Nanobody substitutions against UPF0319 protein H1S06_09515

The target is UPF0319 protein H1S06_09515 from Marinobacterium.

Target sequence: MKKSITCLLATCALYPAVSFADIEIKPSNGVGILAINGKAVETKTFFSDLPELKAKNGTTQIVVEYTAEITESADDYVLEDSDTFVLTFKAADTTVRVQAPEISNRYDLKSFNRNADWRLLDDRGNPLSFTWGKLEKEGFQLGRDYEKELEEFNSTDTQAAVKSLNTETHSFNKSVPTSQPPSNVHPDQKMVGQMLEYWYEQASDETKNNFKNWLETGQ

Starting nanobody, numbered sequentially along the chain: QVQLAETGGGLVQPGGARTLSCAASESIYNFALLGWYRQAPGKPRELVAEIRSSGSIKYGDSLKGRFTISRDNAANTVNLQMNNLAPEDTALYYCNALYREPGETTYYWGQGTQVTVSS

Predicted complex (target, then binder):
Amino acid sequence: MKKSITCLLATCALYPAVSFADIEIKPSNGVGILAINGKAVETKTFFSDLPELKAKNGTTQIVVEYTAEITESADDYVLEDSDTFVLTFKAADTTVRVQAPEISNRYDLKSFNRNADWRLLDDRGNPLSFTWGKLEKEGFQLGRDYEKELEEFNSTDTQAAVKSLNTETHSFNKSVPTSQPPSNVHPDQKMVGQMLEYWYEQASDETKNNFKNWLETGQ
Amino acid sequence: QVQLAETGGGLVQPGGARTLSCAASESIYNFALLGWYRQAPGKPRELVAEIRSSGSIKYGDSLKGRFTISRDNAANTVNLQMNNLAPEDTALYYCNALYREPGETTYYWGQGTQVTVSS
Repeated sequence: MKKSITCLLATCALYPAVSFADIEIKPSNGVGILAINGKAVETKTFFSDLPELKAKNGTTQIVVEYTAEITESADDYVLEDSDTFVLTFKAADTTVRVQAPEISNRYDLKSFNRNADWRLLDDRGNPLSFTWGKLEKEGFQLGRDYEKELEEFNSTDTQAAVKSLNTETHSFNKSVPTSQPPSNVHPDQKMVGQMLEYWYEQASDETKNNFKNWLETGQ
Repeated sequence: QVQLAETGGGLVQPGGARTLSCAASESIYNFALLGWYRQAPGKPRELVAEIRSSGSIKYGDSLKGRFTISRDNAANTVNLQMNNLAPEDTALYYCNALYREPGETTYYWGQGTQVTVSS
């Protein structure tokens, strides 16, 4: 940490700056940080023994889950975990808050898992861009070794992989075409219609039903 | 590359109203989320309003009722109607958009438009 490099307020700066060579990760309620930069985070919380969630400036990879309170009845709920996500983002000299939206039913949790609907906010209030992937359990497990799962994950060509966190590299070619949509200033209505049909055909039955209901409610 | 352009800023009298518009280089319906943020000098950027593709809207704290976000399909803009402006609303206002792809969540930003409420 380079806190002594002396970004002091007293030296004619246009604005005060605290200069340090790291970021601090702050999970919101229900968010679990399971690993940072390939190292598992100790999850034990005795009252005064919370781990410091810090990383150096630059690219940071975290493993996260959200535990939702799913409403079963008026006064009853169950806890249900999201998928295990790997998020990779860039930040410097800031706190990064890791948030999920409010989720109280299984439909919203499924949507969250599908869309990776995380929000990362810096201490300037900016939402941060990130790449993401998932860690998937293979068969029955008596526990998870996130560091080992991340070694495999970081050997892939997935966008959220950070190969420098591994000493071993696996070659994995992306077989999916470019995911960037065409850049159009004023999209052709015929193209717009084709895209609506395409996404509708790709949608799950649940999504189709929600879309049909939205159409019927006075759109 | 997605481009966003804000218009509608300028000087406003206290109590006045103003509409900001954000034009996008592609259909505004291509984004999972469109929003407005603002930043006053020396302060963190804060959410003003955002609208999801579903039509769901979120406003920044204490701004609901004075500020309204909407989409204008004919103009291909996302608009911010601001009413009862006060000197505390003086800021650089930014449009942003969330582009969602498999494995990627990307925010695009406009250059910003200045709103100055005379004091």

All structures and binding effects here are computed predictions, not measurements.

The first mutant changes the binder's Arg52 to Lys and Thr105 to Asn. Arg52, in CDR2, forms a salt bridge with target Asp117 but lies near the like-charged target Arg119. Thr105, in CDR3, packs against target Phe130 and shares a backbone hydrogen bond with it. Computed binding is tighter, and this becomes the current lead. Lys52 only grazes Asp117 and no longer crowds Arg119, while Asn105 keeps the Phe130 contacts and adds a hydrogen bond to the target's Ala116 backbone. Reduced repulsion, the added bond or both may be responsible.

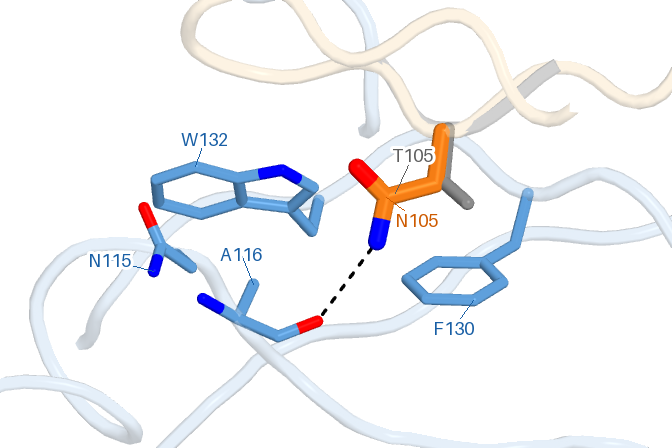
Thr105 to Asn beside target Asn115, Ala116, Phe130 and Trp132, with the old side chain gray, the new one orange and target residues blue. Only one of the repeated predictions is pictured each time, with dashes for its possible hydrogen bonds; the text counts only contacts that most of the models share.

Next, binder Gly103 changes to Val and Tyr107 to Glu, both in CDR3. Gly103 makes a backbone hydrogen bond with target Trp132. Tyr107 hydrogen bonds to target Arg119, rests on Pro127 and Leu128, and makes a backbone hydrogen bond to Ser129. Predicted affinity falls far below the current lead's, and no reliable pose emerges. Glutamate lacks the ring's packing surface, and branched valine may restrict the loop.

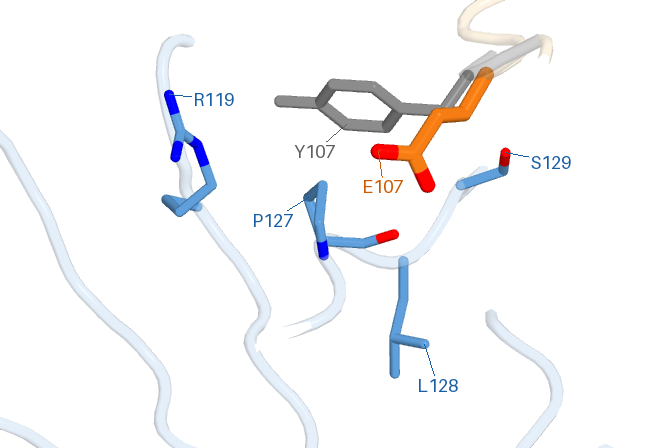
Tyr107 to Glu, overlaid on the earlier pose, with target Arg119, Pro127, Leu128 and Ser129.

Binder Gly103 to His and Asn105 to Tyr alter the residues bonded to the target's Trp132, Ala116 and Phe130 backbones. This mutant is predicted to underperform the current lead by a wide margin. Both backbone pairings survive. His103 adds a bond to Trp132 and packs on it and Gln159, while Tyr105 trades the Ala116 bond for one to the Asn115 backbone and packs on Ala116, Phe130 and Trp132. These richer contacts do not explain the loss.

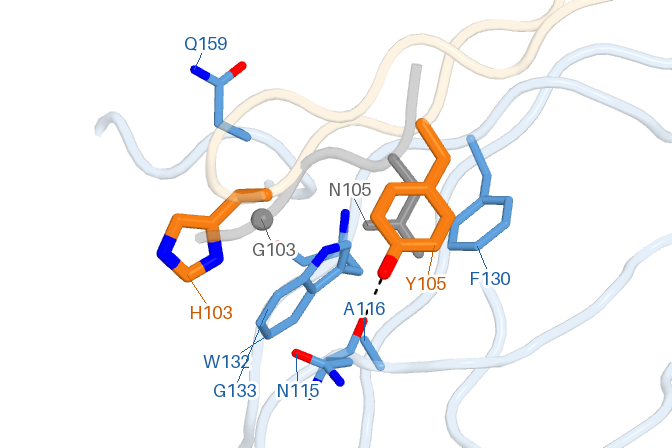
Gly103 to His and Asn105 to Tyr, with target Asn115, Ala116, Phe130, Trp132 and Gln159.

Another mutant changes binder Glu104 to Met and Asn105 to Met. Glu104 lies against target Thr131, and Asn105 contacts Ala116 and Phe130. Modelled affinity goes down. Met104 packs on Thr131 and Gln159. Met105 keeps the Phe130 contacts but merely packs on Ala116, so the missing hydrogen bond may contribute.

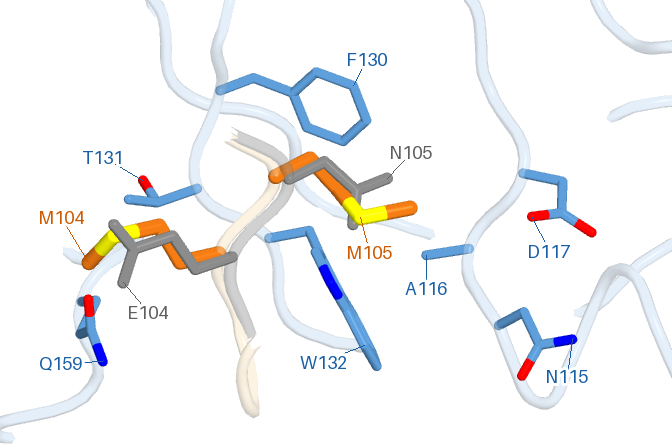
Glu104 to Met and Asn105 to Met, with target Ala116, Phe130, Thr131 and Gln159.

Binder Arg100 to Lys is now paired with Asn105 to Asp. Arg100, in CDR3, packs on target Asn115, bonds to its backbone and forms a salt bridge with Asp117; Asn105 bonds to nearby Ala116. Relative to the current lead, the mutant is expected to bind far worse, and its placement is uncertain. Lysine preserves the charge, whereas aspartate loses asparagine's hydrogen bond donor and brings negative charge toward Asp117, making it the likelier cause.

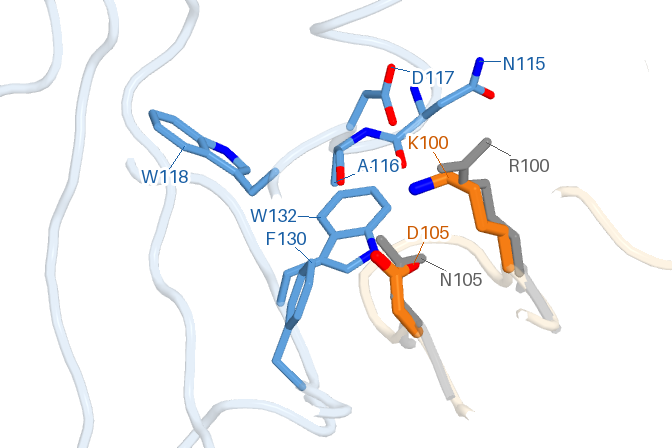
Arg100 to Lys and Asn105 to Asp, overlaid on the earlier pose, with target Asn115, Ala116, Asp117 and Phe130.

Binder Leu33 to Ser and Tyr107 to Ser replace a CDR1 residue that brushes target Arg119 and the ring lying on Pro127 and Leu128. Computed binding is much weaker, with no dependable pose. Serine keeps a hydroxyl but has neither tyrosine's reach nor its surface, and shrinking Leu33 may also matter.

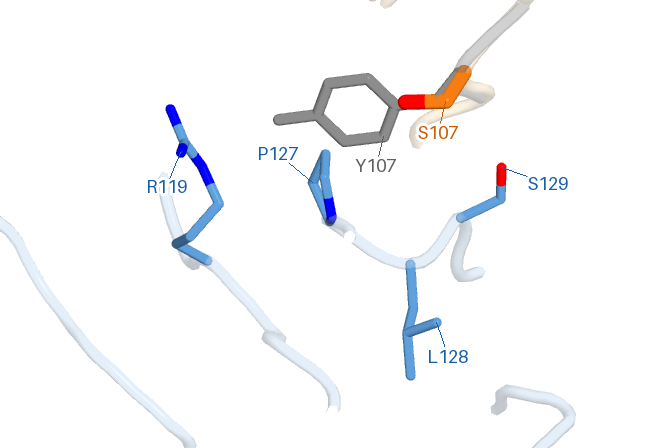
Tyr107 to Ser, overlaid on the earlier pose, with target Arg119, Pro127, Leu128 and Ser129.

The next substitutions are binder Arg100 to His and Tyr107 to His, at the contacts with target Asp117 and Arg119 respectively. Predicted affinity declines sharply, and the complex cannot be modelled with confidence. Histidine is shorter than either residue and mostly uncharged, so it probably replaces both the salt bridge and the tyrosine ring poorly.

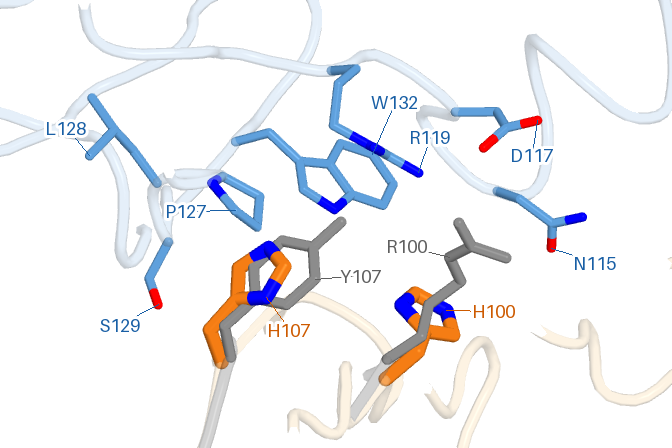
Arg100 to His and Tyr107 to His, overlaid on the earlier pose, with target Asn115, Asp117, Arg119 and Pro127.

Binder Leu33 to Ile accompanies Arg100 to Lys. Leu33 lightly touches target Arg119, and Arg100 engages Asn115 and Asp117. This mutant is predicted to outperform the current lead and replaces it, carrying Lys52 and Asn105 forward. Ile33 still only brushes Arg119. Lys100 keeps the hydrogen bond and salt bridge but no longer packs on Asn115. The contacts do not explain the gain, though lysine's acceptability here strengthens the earlier suspicion of Asp105.

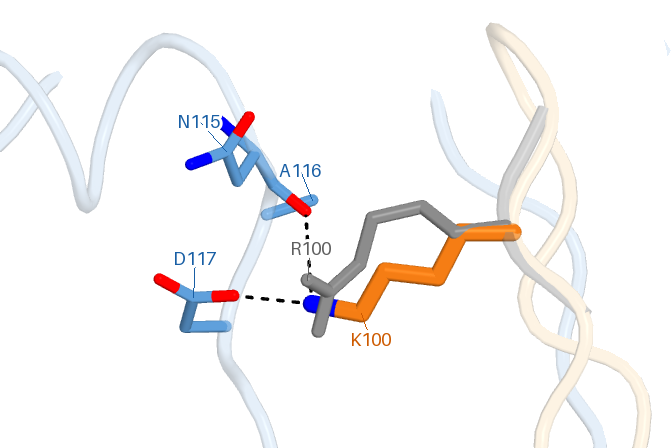
Arg100 to Lys, with target Asn115, Ala116 and Asp117.

On this background, binder Glu104 changes to Ser and Asn105 to Asp. Glu104 now skims target Phe130, Thr131, Trp132 and Gln159, while Asn105 still contacts Ala116 and Phe130. Modelled affinity drops steeply. Ser104 skims the same residues, and Asp105 holds Phe130 but loses the Ala116 bond. Since aspartate cannot donate to a backbone carbonyl, position 105 is again the likelier explanation.

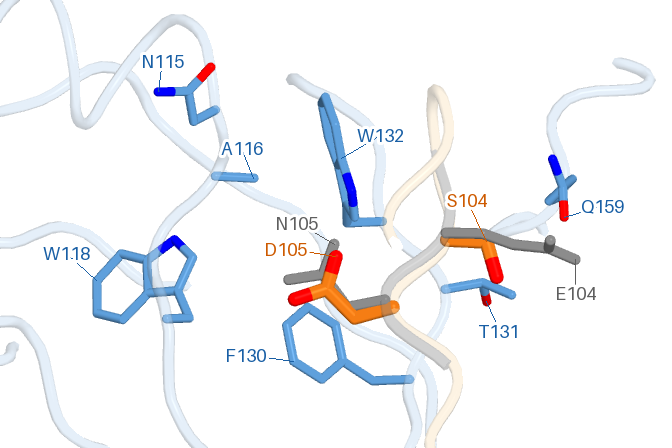
Glu104 to Ser and Asn105 to Asp, with target Ala116, Phe130, Thr131 and Trp132.

Binder Asn96 to Lys and Tyr107 to Asp both border target Pro127, which Asn96 in CDR3 grazes and Tyr107 packs against. Compared with the current lead, the mutant is expected to bind far worse, and it finds no credible pose. Although target Arg119 is close, a short acid probably cannot make up for the ring on a nonpolar patch. The effect of Lys96 cannot be separated.

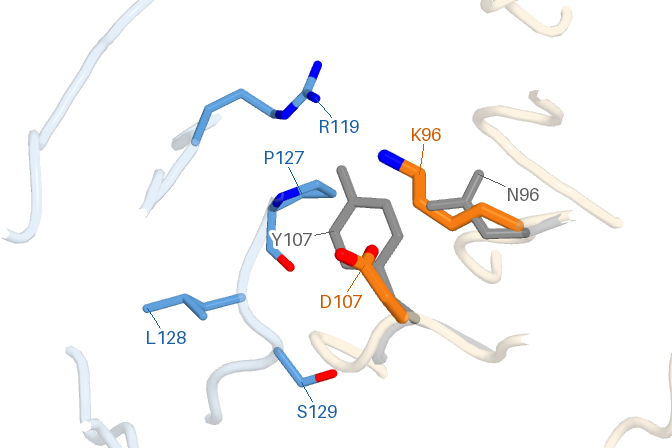
Asn96 to Lys and Tyr107 to Asp, overlaid on the earlier pose, with target Arg119, Pro127, Leu128 and Ser129.

Another mutant combines binder Lys100 to Arg with Gly103 to Leu. Lys100 bonds to target Asn115 and Asp117, and Gly103 to the Trp132 backbone. The calculation gives much weaker binding and no trustworthy pose. Earlier leads accommodated Arg100, so suspicion falls on Leu103, which may hinder a loop shape that glycine adopts easily.

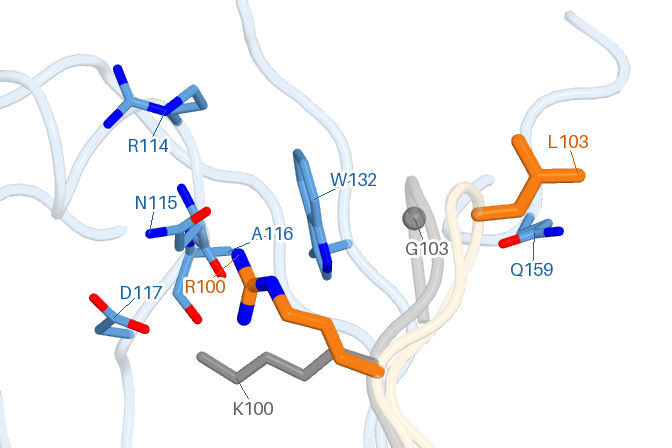
Lys100 to Arg and Gly103 to Leu, overlaid on the earlier pose, with target Asn115, Asp117 and Trp132.

Binder Gly103 to Glu and Glu104 to Tyr alter the backbone partner of target Trp132 and its loosely contacting neighbor. Predicted affinity shows a large decline from the current lead, leaving the binding mode unresolved. Losing glycine's flexibility is a plausible cause, as is the added bulk at 104.

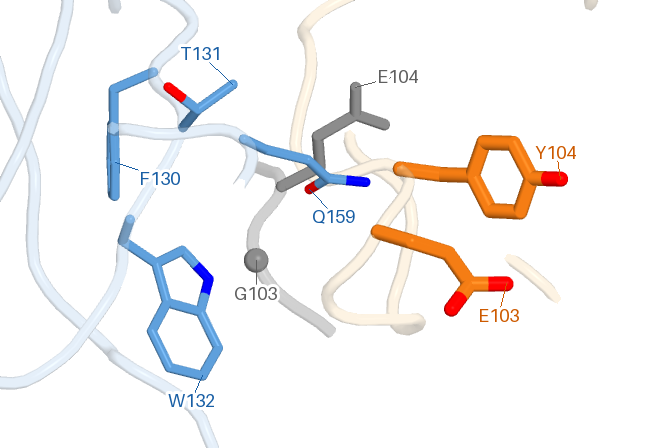
Gly103 to Glu and Glu104 to Tyr, overlaid on the earlier pose, with target Phe130, Thr131, Trp132 and Gln159.

Next come binder Glu50 to Trp and Gly103 to Asp. Glu50, in CDR2, forms a salt bridge with target Arg119, and Gly103 pairs with Trp132. The mutant is predicted to fall far short of the current lead and cannot be placed reliably. Tryptophan removes the charge that complements Arg119, but replacing glycine could account for the loss too.

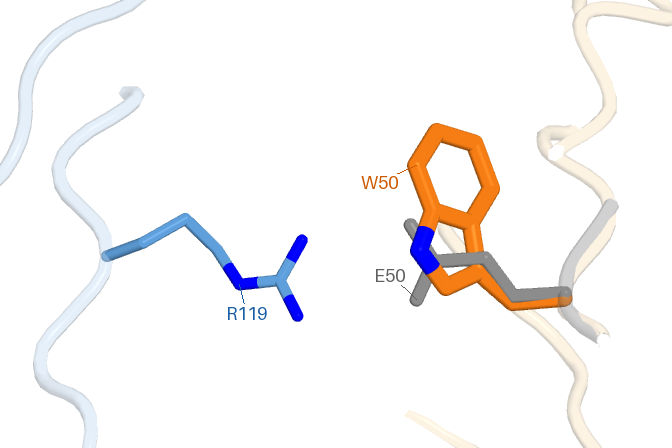
Glu50 to Trp, overlaid on the earlier pose, with target Arg119.

Binder Asn96 to Arg and Tyr107 to His revisit the light and close contacts with target Pro127. Modelled affinity is far lower, without a convincing pose. Histidine disappoints even with position 100 still positive, suggesting that a smaller ring is insufficient, although Arg96 may share the blame.

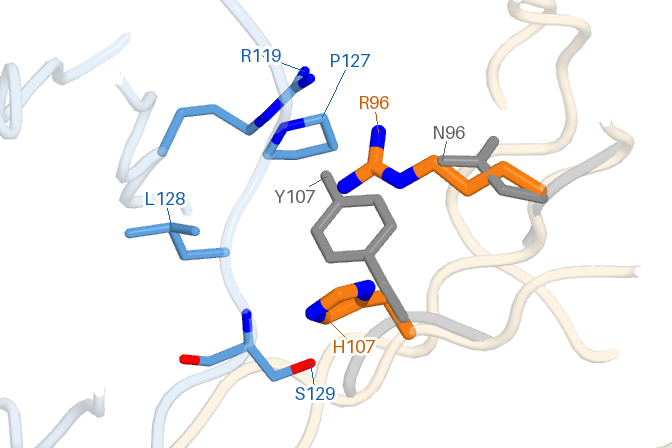
Asn96 to Arg and Tyr107 to His, overlaid on the earlier pose, with target Arg119, Pro127, Leu128 and Ser129.

Binder Asn96 to Gly and Gly103 to Lys change the residues beside target Pro127 and Trp132. Relative to the current lead, expected binding is far worse, and the pose is again uncertain. Every side chain tried at 103 accompanies a large predicted loss, which suggests a need for glycine, though each came with another substitution.

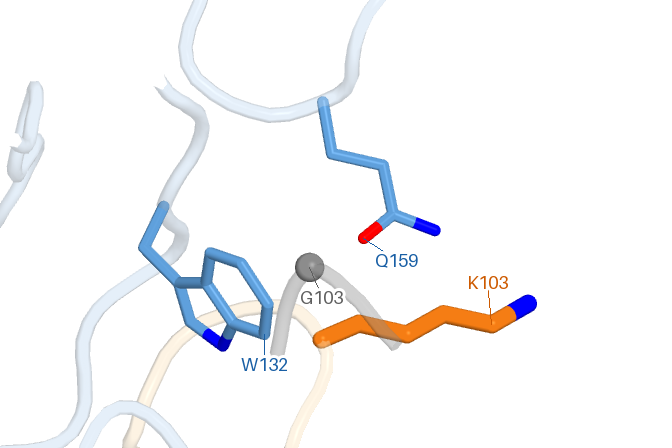
Gly103 to Lys, overlaid on the earlier pose, with target Trp132 and Gln159.

The best design overall carries Leu33 to Ile, Arg52 to Lys, Arg100 to Lys and Thr105 to Asn. It is predicted to bind far better than the starting nanobody, with a confidently modelled interface.

Final sequence: QVQLAETGGGLVQPGGARTLSCAASESIYNFAILGWYRQAPGKPRELVAEIKSSGSIKYGDSLKGRFTISRDNAANTVNLQMNNLAPEDTALYYCNALYKEPGENTYYWGQGTQVTVSS

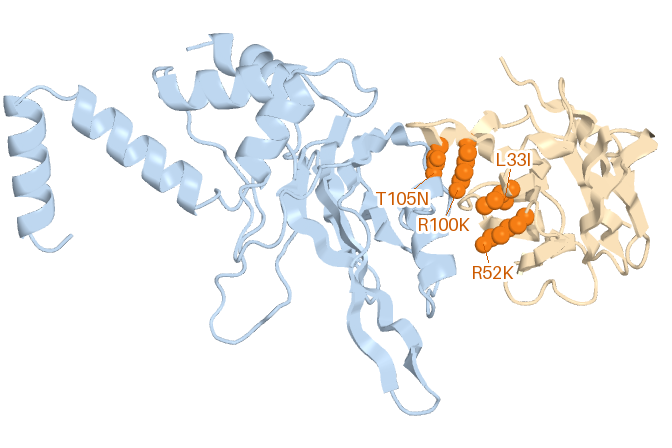
The final complex, with the target pale blue, the binder pale orange and side chains that differ from the start as orange spheres.

For this target, the predictions favor a CDR3 whose backbone pairs with the target's Phe130 and Trp132 strand. They favor glycine at binder position 103, asparagine at 105 to reach the Ala116 backbone, and tyrosine at 107 to cover Pro127 and Leu128 while bonding to Arg119. Target Asp117 suits a long positive side chain at 100, and Arg119 suits glutamate at 50. The best design also has Ile33 and Lys52 at the margins, and retains framework Tyr37 and Trp109 on target Pro127, Pro44 on Arg124 and Arg45 on Asn126.

The predictions disfavor side chains at 103, acidic or bulky residues at 105, and smaller or acidic replacements for Tyr107. Extra contacts alone do not ensure better predicted binding, and because the substitutions came in pairs, each preference for a single position remains an inference.